The starting design is a nanobody modelled against a DUF2479 domain-containing protein, where it sits mainly on loops. All structures and outcomes here are computed rather than measured, with each mutation judged from its predicted interface.

Target sequence: MPVRIARKERYKGTLTLESLNTETDIINLEDQSDDYIIEGQIDLSNMAEGDEVIIRTYIAVDGTNQRKTDELKFTGSQTIPIVRIPAITCSYDAKFRVTITQTAGTPRSFPYLFILQVMEVI

Starting nanobody: EVQLVESGGGLVQPGGSLTLSCAASGSISSFYWTAWYRQAPGKKRELVAGILSSGSINYMDSVKGRFTISRDNAKNSVYLQMNSLRAEDTAVYYCAASDDTLGGYDYWGQGTLVTVSS

Folding the sequences together gives this model.
Amino acid sequence: MPVRIARKERYKGTLTLESLNTETDIINLEDQSDDYIIEGQIDLSNMAEGDEVIIRTYIAVDGTNQRKTDELKFTGSQTIPIVRIPAITCSYDAKFRVTITQTAGTPRSFPYLFILQVMEVI
Amino acid sequence: EVQLVESGGGLVQPGGSLTLSCAASGSISSFYWTAWYRQAPGKKRELVAGILSSGSINYMDSVKGRFTISRDNAKNSVYLQMNSLRAEDTAVYYCAASDDTLGGYDYWGQGTLVTVSS
């Protein structure tokens, strides 16, 4: 059966951290109306010497339990500051999640942009 | 420009107490982050305690319950009350403040030495 993109959503903003060592959501999807693709970018240009940040991604392959699929650590000022979160095709119940945890330095702000494309059978 | 000047460091016995003070040349109420860091010889500089403009306070685990950070906006000052001091707390302590989350305009003091020795 043919498939189209029924819905496109943009998650654009700036996350300002309120604490160190606290895992903070950027994306935390509930179940969608159909299978979807999501991708995005996180801007680390505000990082400076002494900062340490961990970006984690999670997927609930079983539809319930979000398990870590990637973990990326960044230290200090970033000469290539845009982190790409690659496109991933998810089942409707995958509960895709992206977090950021700052573990050292000064709590920073992180601009981000994610695009969610939800499918539909036509 | 903002200048930060620390005071209150010195030699103290284990189990003792010290209060560090940081005086700012400008208003600290506009800073989103004001904090104390420390650096022991041969170690990386580490956060000890910090206050966000929201009022949220962050402590490193090893000082929780022993150290208290506070600030007094009327006096443009940040304080670190250090109790139950241990030898591993020996370090140069730095006051720091940041007034722009975009691109990081960090201000640092010159440091004040704390030595914990019997």

Numbering runs sequentially along each chain, not by an antibody scheme, and residues belong to the binder unless marked as the target's.

In CDR1, W33 rests against target T106 and P107, and Y32 hydrogen bonds to that proline's backbone. Framework Y37 bonds to target G105 and T106. L52, S54 and N58 of CDR2, with framework L47, line target E18, S19 and L20. In CDR3, T101 hydrogen bonds to target S109, L102 leans on target N46, and D106 forms a salt bridge with target R108.

## Variant 1: S56->K

The S56->K mutant should, by prediction, bind the target more tightly than the starting design. In CDR2, S56 only grazes target E18, whereas the longer, positively charged lysine forms a salt bridge with it, which probably explains the gain. Elsewhere, G103 gains a backbone hydrogen bond with target N46, and Y37 loses its bond to target T106. This variant becomes the parent, the best design so far, on which further mutations are made.

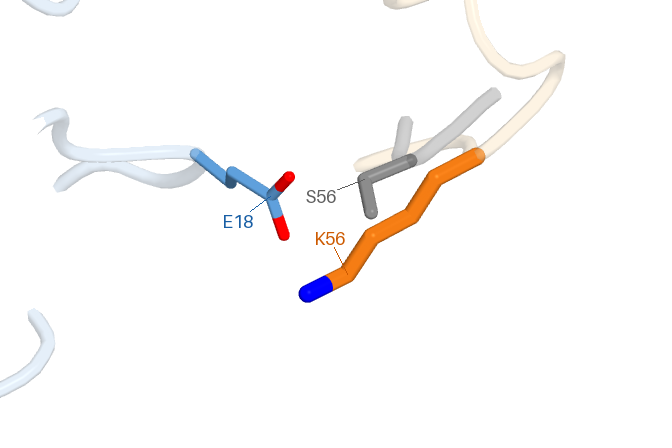
S56->K beside target E18, with the old side chain gray, the new one orange and the target residue blue. Here and below, any dashes link polar atoms that lie close in one sampled model; a bond that most other predictions lack is treated as absent in the text.

## Variant 2: S98->L and T101->W

Relative to the parent, S98->L with T101->W weakens the predicted association. In the parent's CDR3, S98 brushes target T106 and R108, while T101 lies against target R108 and S109, hydrogen bonding to the latter. The variant cannot be placed reliably. Both replacements add bulk, so crowding is plausible, but neither can be blamed alone. The parent stays.

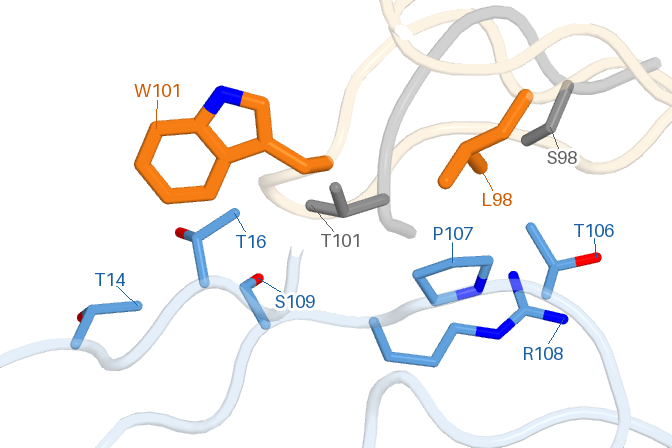
S98->L and T101->W near target T106, P107, R108 and S109.

## Variant 3: W33->A

W33->A in CDR1 is predicted to make a far poorer binder than the parent. Tryptophan lays a broad ring against target T106 and P107, and alanine leaves only a methyl group. No dependable pose emerges, suggesting that the ring helps anchor the nanobody on this loop. W33 is retained.

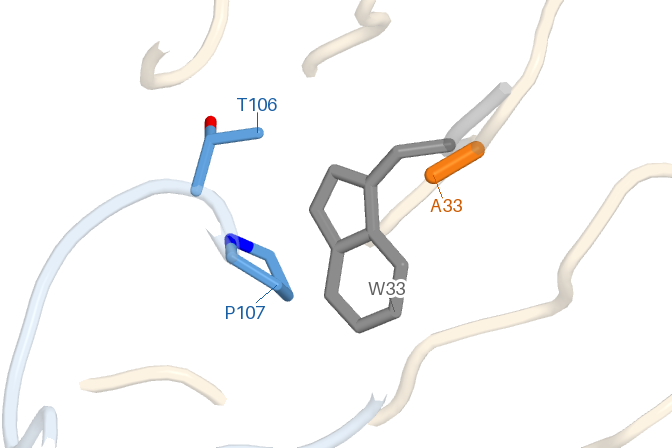
W33->A laid onto the parent's pose, with target T106 and P107.

## Variant 4: W33->S and G103->Q

My expectation is that W33->S with G103->Q greatly weakens binding. The pair removes the ring covering target T106 and P107 and replaces the CDR3 glycine whose backbone bonds to target N46. The resulting placement is uncertain. Given the alanine result, losing tryptophan could be enough, and glutamine's own effect is unknown. Neither mutation is kept.

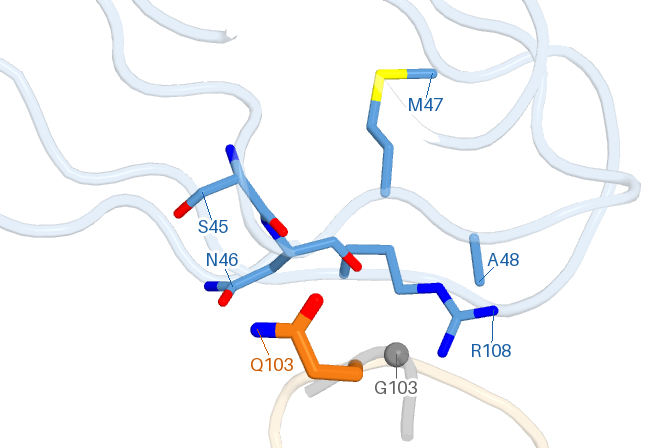
G103->Q laid onto the parent's pose, near target N46, A48 and R108.

## Variant 5: T101->Y

Note that T101->Y is expected to weaken the complex compared with the parent. Tyrosine still touches target S109, but lacks threonine's hydrogen bond to it and its packing against target R108. Both side chains carry a hydroxyl, yet tyrosine holds it much farther from the backbone, so a short residue probably fits better here. The parent is unchanged.

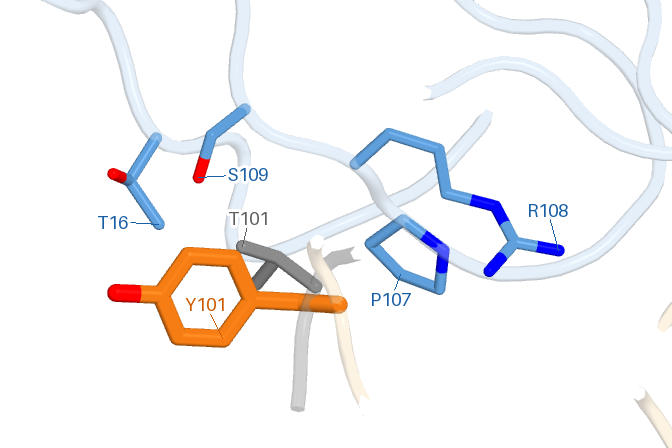
T101->Y with target T16, P107, R108 and S109.

## Variant 6: D106->F

The D106->F mutant is predicted to bind far less tightly than the parent. This CDR3 aspartate pairs its negative charge with target R108, which an uncharged phenyl ring cannot do. The variant has no trustworthy pose to inspect, but the missing salt bridge and added bulk are both likely causes. D106 stays.

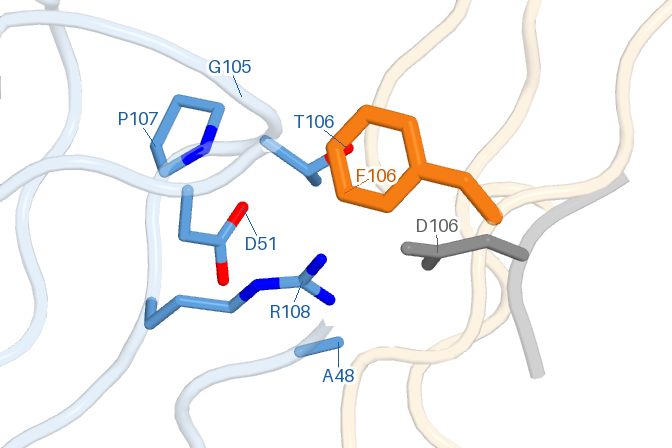
D106->F laid onto the parent's pose, near target A48, T106 and R108.

## Variant 7: L52->Y

Relative to the parent, L52->Y sharply weakens the modelled association. L52 in CDR2 nestles against target E18, the same glutamate that K56 engages. With tyrosine, the nanobody finds no clear position. Perhaps the larger, stiffer side chain does not fit beside this target loop. Leucine is kept.

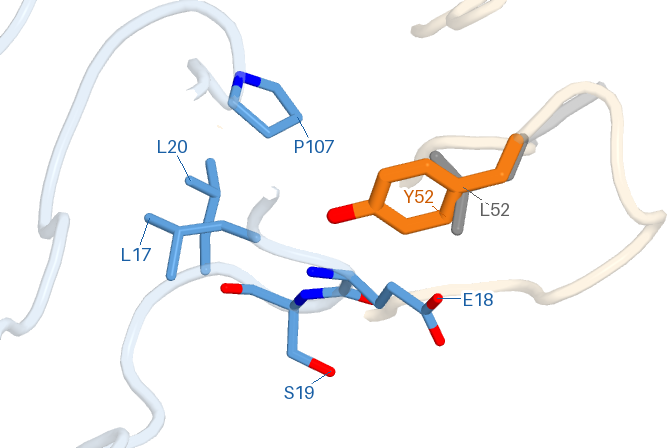
L52->Y with target L17, E18, S19, L20 and P107.

## Variant 8: Y32->Q and D106->T

Y32->Q and D106->T together make what is expected to be a much poorer binder than the parent. In this parent, Y32 hydrogen bonds to the backbone of target L17, and D106 pairs with target R108. The variant's contacts cannot be read with confidence. Threonine, like phenylalanine, removes the charge at 106, but either mutation could drive the loss, and both are dropped.

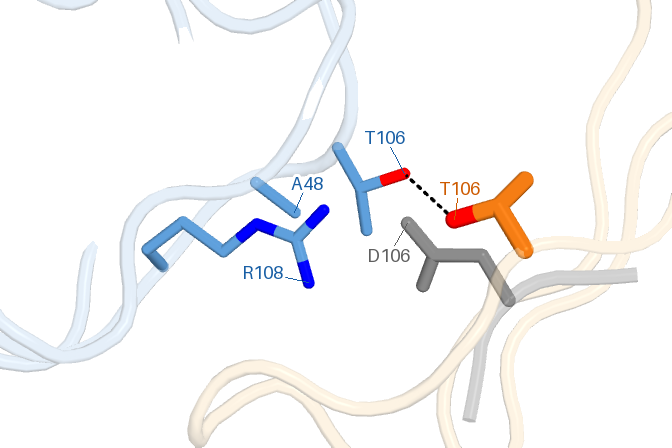
D106->T with target A48, T106 and R108.

## Variant 9: Y32->M

My reading of the prediction is that Y32->M leaves binding far weaker than the parent's. Methionine preserves some hydrophobic bulk in CDR1, but its side chain cannot donate a hydrogen bond to the backbone of target L17. That may contribute, though there is no settled pose to confirm it. The parent stands.

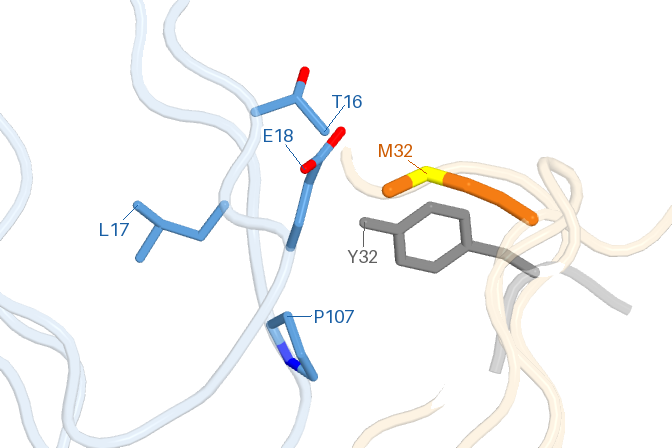
Y32->M with target T16, L17, E18 and P107.

## Variant 10: Y32->T and N58->H

Y32->T with N58->H is expected to weaken the complex greatly relative to the parent. Threonine is probably too short to reach target L17 as tyrosine does. In CDR2, histidine replaces an amide residue that bonds to the backbone of target E18 and rests on target S19. The binding geometry is unresolved and the two effects cannot be separated. Neither is carried forward.

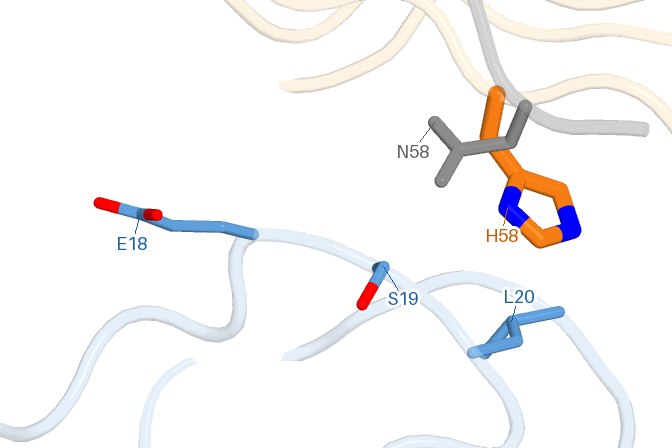
N58->H with target E18, S19 and L20.

## Variant 11: Y32->N

The Y32->N mutant should, as modelled, hold the target far more weakly than the parent does. Asparagine can donate hydrogen bonds, yet no convincing pose results. Polarity alone therefore seems insufficient, and the side chain may also need the length to reach the backbone of target L17. The mutation is set aside.

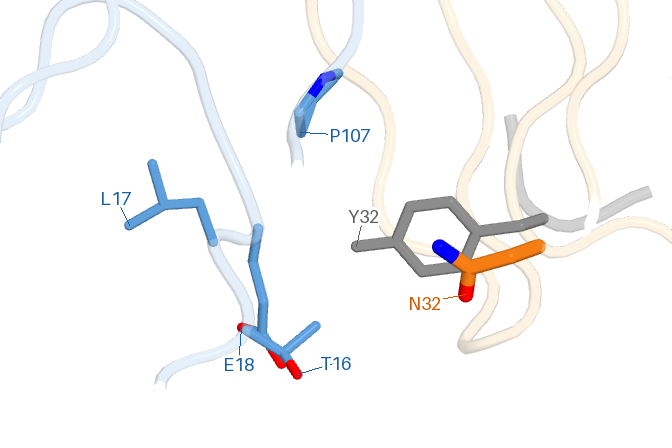
Y32->N with target T16, L17, E18 and P107.

## Variant 12: S98->G

Relative to the parent, S98->G greatly weakens the computed association. S98 makes only glancing contact with target T106 and R108, and the variant's placement is unreliable, so contacts do not explain a loss this large. Glycine's flexibility might loosen CDR3. Serine stays.

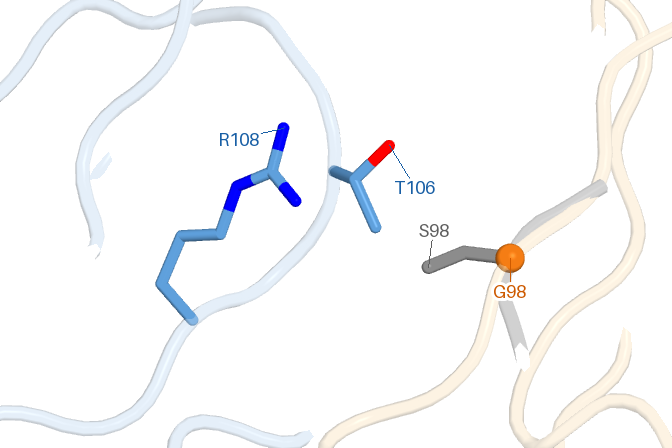
S98->G laid onto the parent's pose, with target T106 and R108.

## Variant 13: G103->N

G103->N in CDR3 is predicted to give a binder on par with the parent. Like glycine, asparagine bonds to target N46 through its backbone, which may be why the side chain is tolerated. Y32 gains a hydrogen bond to the backbone of target P107, and Y37 one to target T106. Meanwhile, framework K44 loses a salt bridge with target E52, and L102 slips off target N46. These shifts appear to cancel, and the mutation is not adopted.

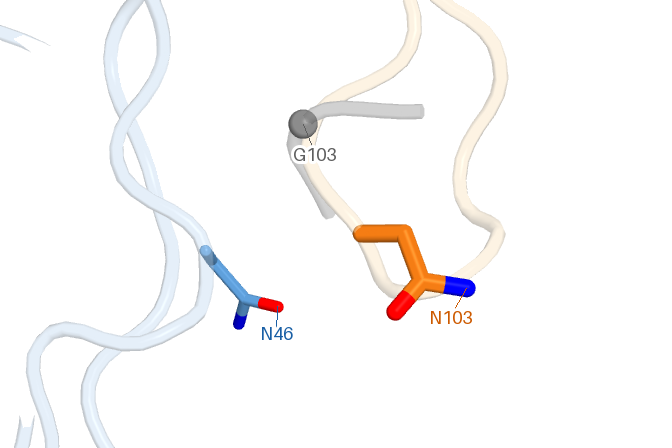
G103->N beside target N46, with the parent laid onto the variant's pose.

## Variant 14: Y32->R and T101->S

My expectation is that Y32->R with T101->S strengthens binding over the parent. R32 hydrogen bonds to the backbone of target P107 as well as target L17, a role that suits a long side chain rich in donors. S101 has no persistent contact, giving up threonine's hold on target R108 and S109. Y37 regains its bond to target T106, while L102 and G103 lose their contacts with target N46. The contacts point toward arginine, but this pair cannot assign credit. Both mutations enter the new parent.

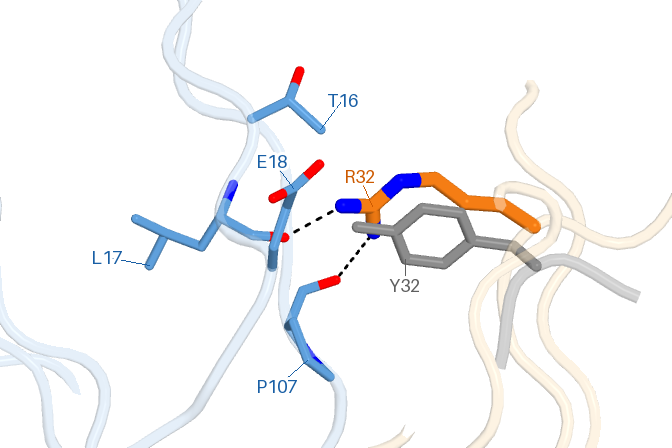
Y32->R with target T16, L17, E18 and P107.

## Variant 15: W33->F and G104->P

Note that W33->F with G104->P is expected to leave the complex much weaker than the parent's. Phenylalanine offers target T106 and P107 a smaller ring than tryptophan. Proline restricts the CDR3 backbone where glycine only skims target N46 and R108. Without a credible pose, either change could be responsible, and both are discarded.

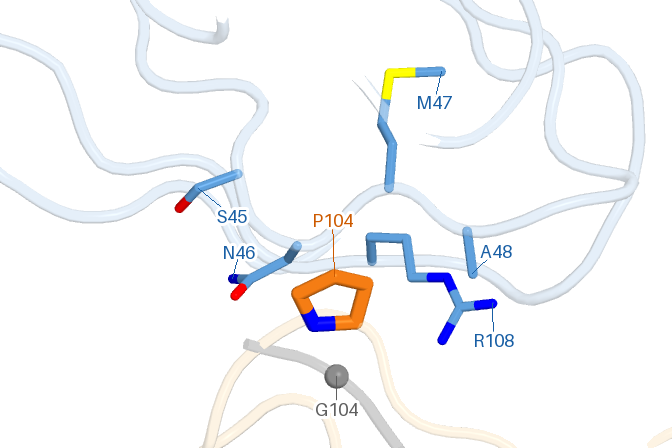
G104->P near target N46, A48 and R108.

## Variant 16: D99->P

The D99->P mutant is predicted to bind more tightly than the parent. Neither residue at this CDR3 position keeps a steady contact with the target. Nearby, however, S101 now settles against target R108 and hydrogen bonds to target S109 through both backbone and side chain. Proline may act indirectly, holding the loop in a shape that presents S101. This variant becomes the parent.

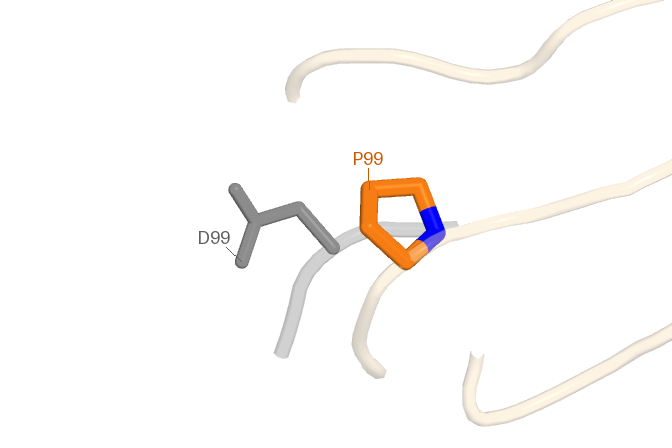
D99->P, with no target residue close enough to be drawn.

## Variant 17: R32->S

Relative to the parent, R32->S severely weakens the predicted association. Arginine's hydrogen bonds to the backbone of target L17 and P107 disappear, and serine makes no lasting contact in their place. As with asparagine, a short polar side chain seems unable to span the gap. R32 is retained.

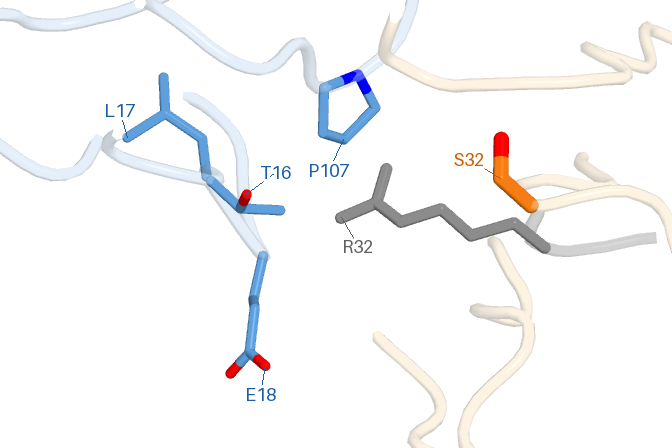
R32->S with target T16, L17, E18 and P107.

## Variant 18: R32->Y

R32->Y, restoring the starting residue, is expected to give a poorer binder than the parent. Tyrosine keeps the bonds to the backbone of target L17 and P107 and adds packing against target T106 and P107, while K56 gains a hydrogen bond to target S19. The contacts thus do not explain the decline, though arginine's charge near target E18 might. This single change does show that the predictions prefer arginine in this background, and it stays.

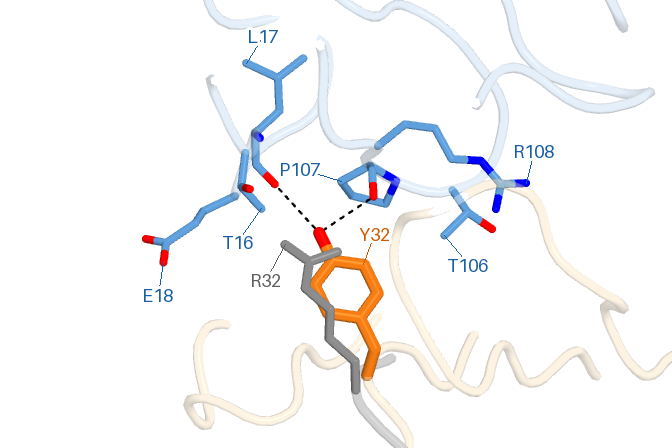
R32->Y near target L17, E18, T106 and P107.

## Variant 19: L52->H and L102->S

My reading of the prediction is that L52->H with L102->S greatly weakens binding. In the parent, L52 lies against target E18, and L102 is again seen resting on target N46. Both become more polar, and the variant's position is left in doubt. Lost nonpolar packing is a reasonable explanation, but its share at each site is unknown. Both leucines remain.

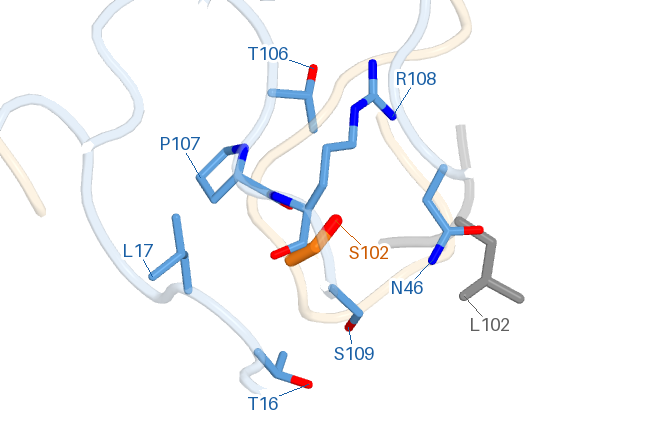
L102->S laid onto the parent's pose, near target N46, R108 and S109.

## The resulting design

The best design overall is variant 16, which carries Y32->R, S56->K, D99->P and T101->S. It is predicted to bind far better than the starting design, and its interface is modelled with confidence.

Final nanobody: EVQLVESGGGLVQPGGSLTLSCAASGSISSFRWTAWYRQAPGKKRELVAGILSSGKINYMDSVKGRFTISRDNAKNSVYLQMNSLRAEDTAVYYCAASPDSLGGYDYWGQGTLVTVSS

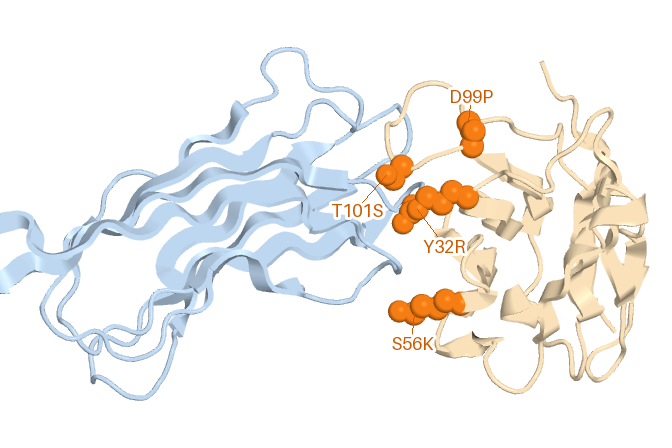
The whole final complex, with the target pale blue, the binder pale orange and side chains that differ from the start as orange spheres.

## What this target wants

The predictions favor a binder that grips the target's L17 to L20 and G105 to S109 stretches together. Position 32 links them through the target's backbone and calls for a long hydrogen bond donor, with arginine ahead of tyrosine. Tryptophan at 33 covers target T106 and P107, while Y37 meets target G105.

They also favor complementary charges, with lysine at 56 facing target E18 and aspartate at 106 facing target R108. Leucines at 47, 52 and 102 supply packing, and N58 bonds to the backbone of target E18. K44 pairs with target E52, though it also lies near the like charge of target K73. In CDR3, the preferred combination is proline at 99 with a small hydroxyl residue at 101 to meet target S109.

The changes to avoid, by these predictions, are short side chains or methionine at 32, small residues at 33, bulky aromatics at 52 or 101, loss of the negative charge at 106, and glycine at 98. Positions 98 and 99 hardly contact the target yet both affect the outcome, which suggests that loop shape deserves as much attention as direct contact.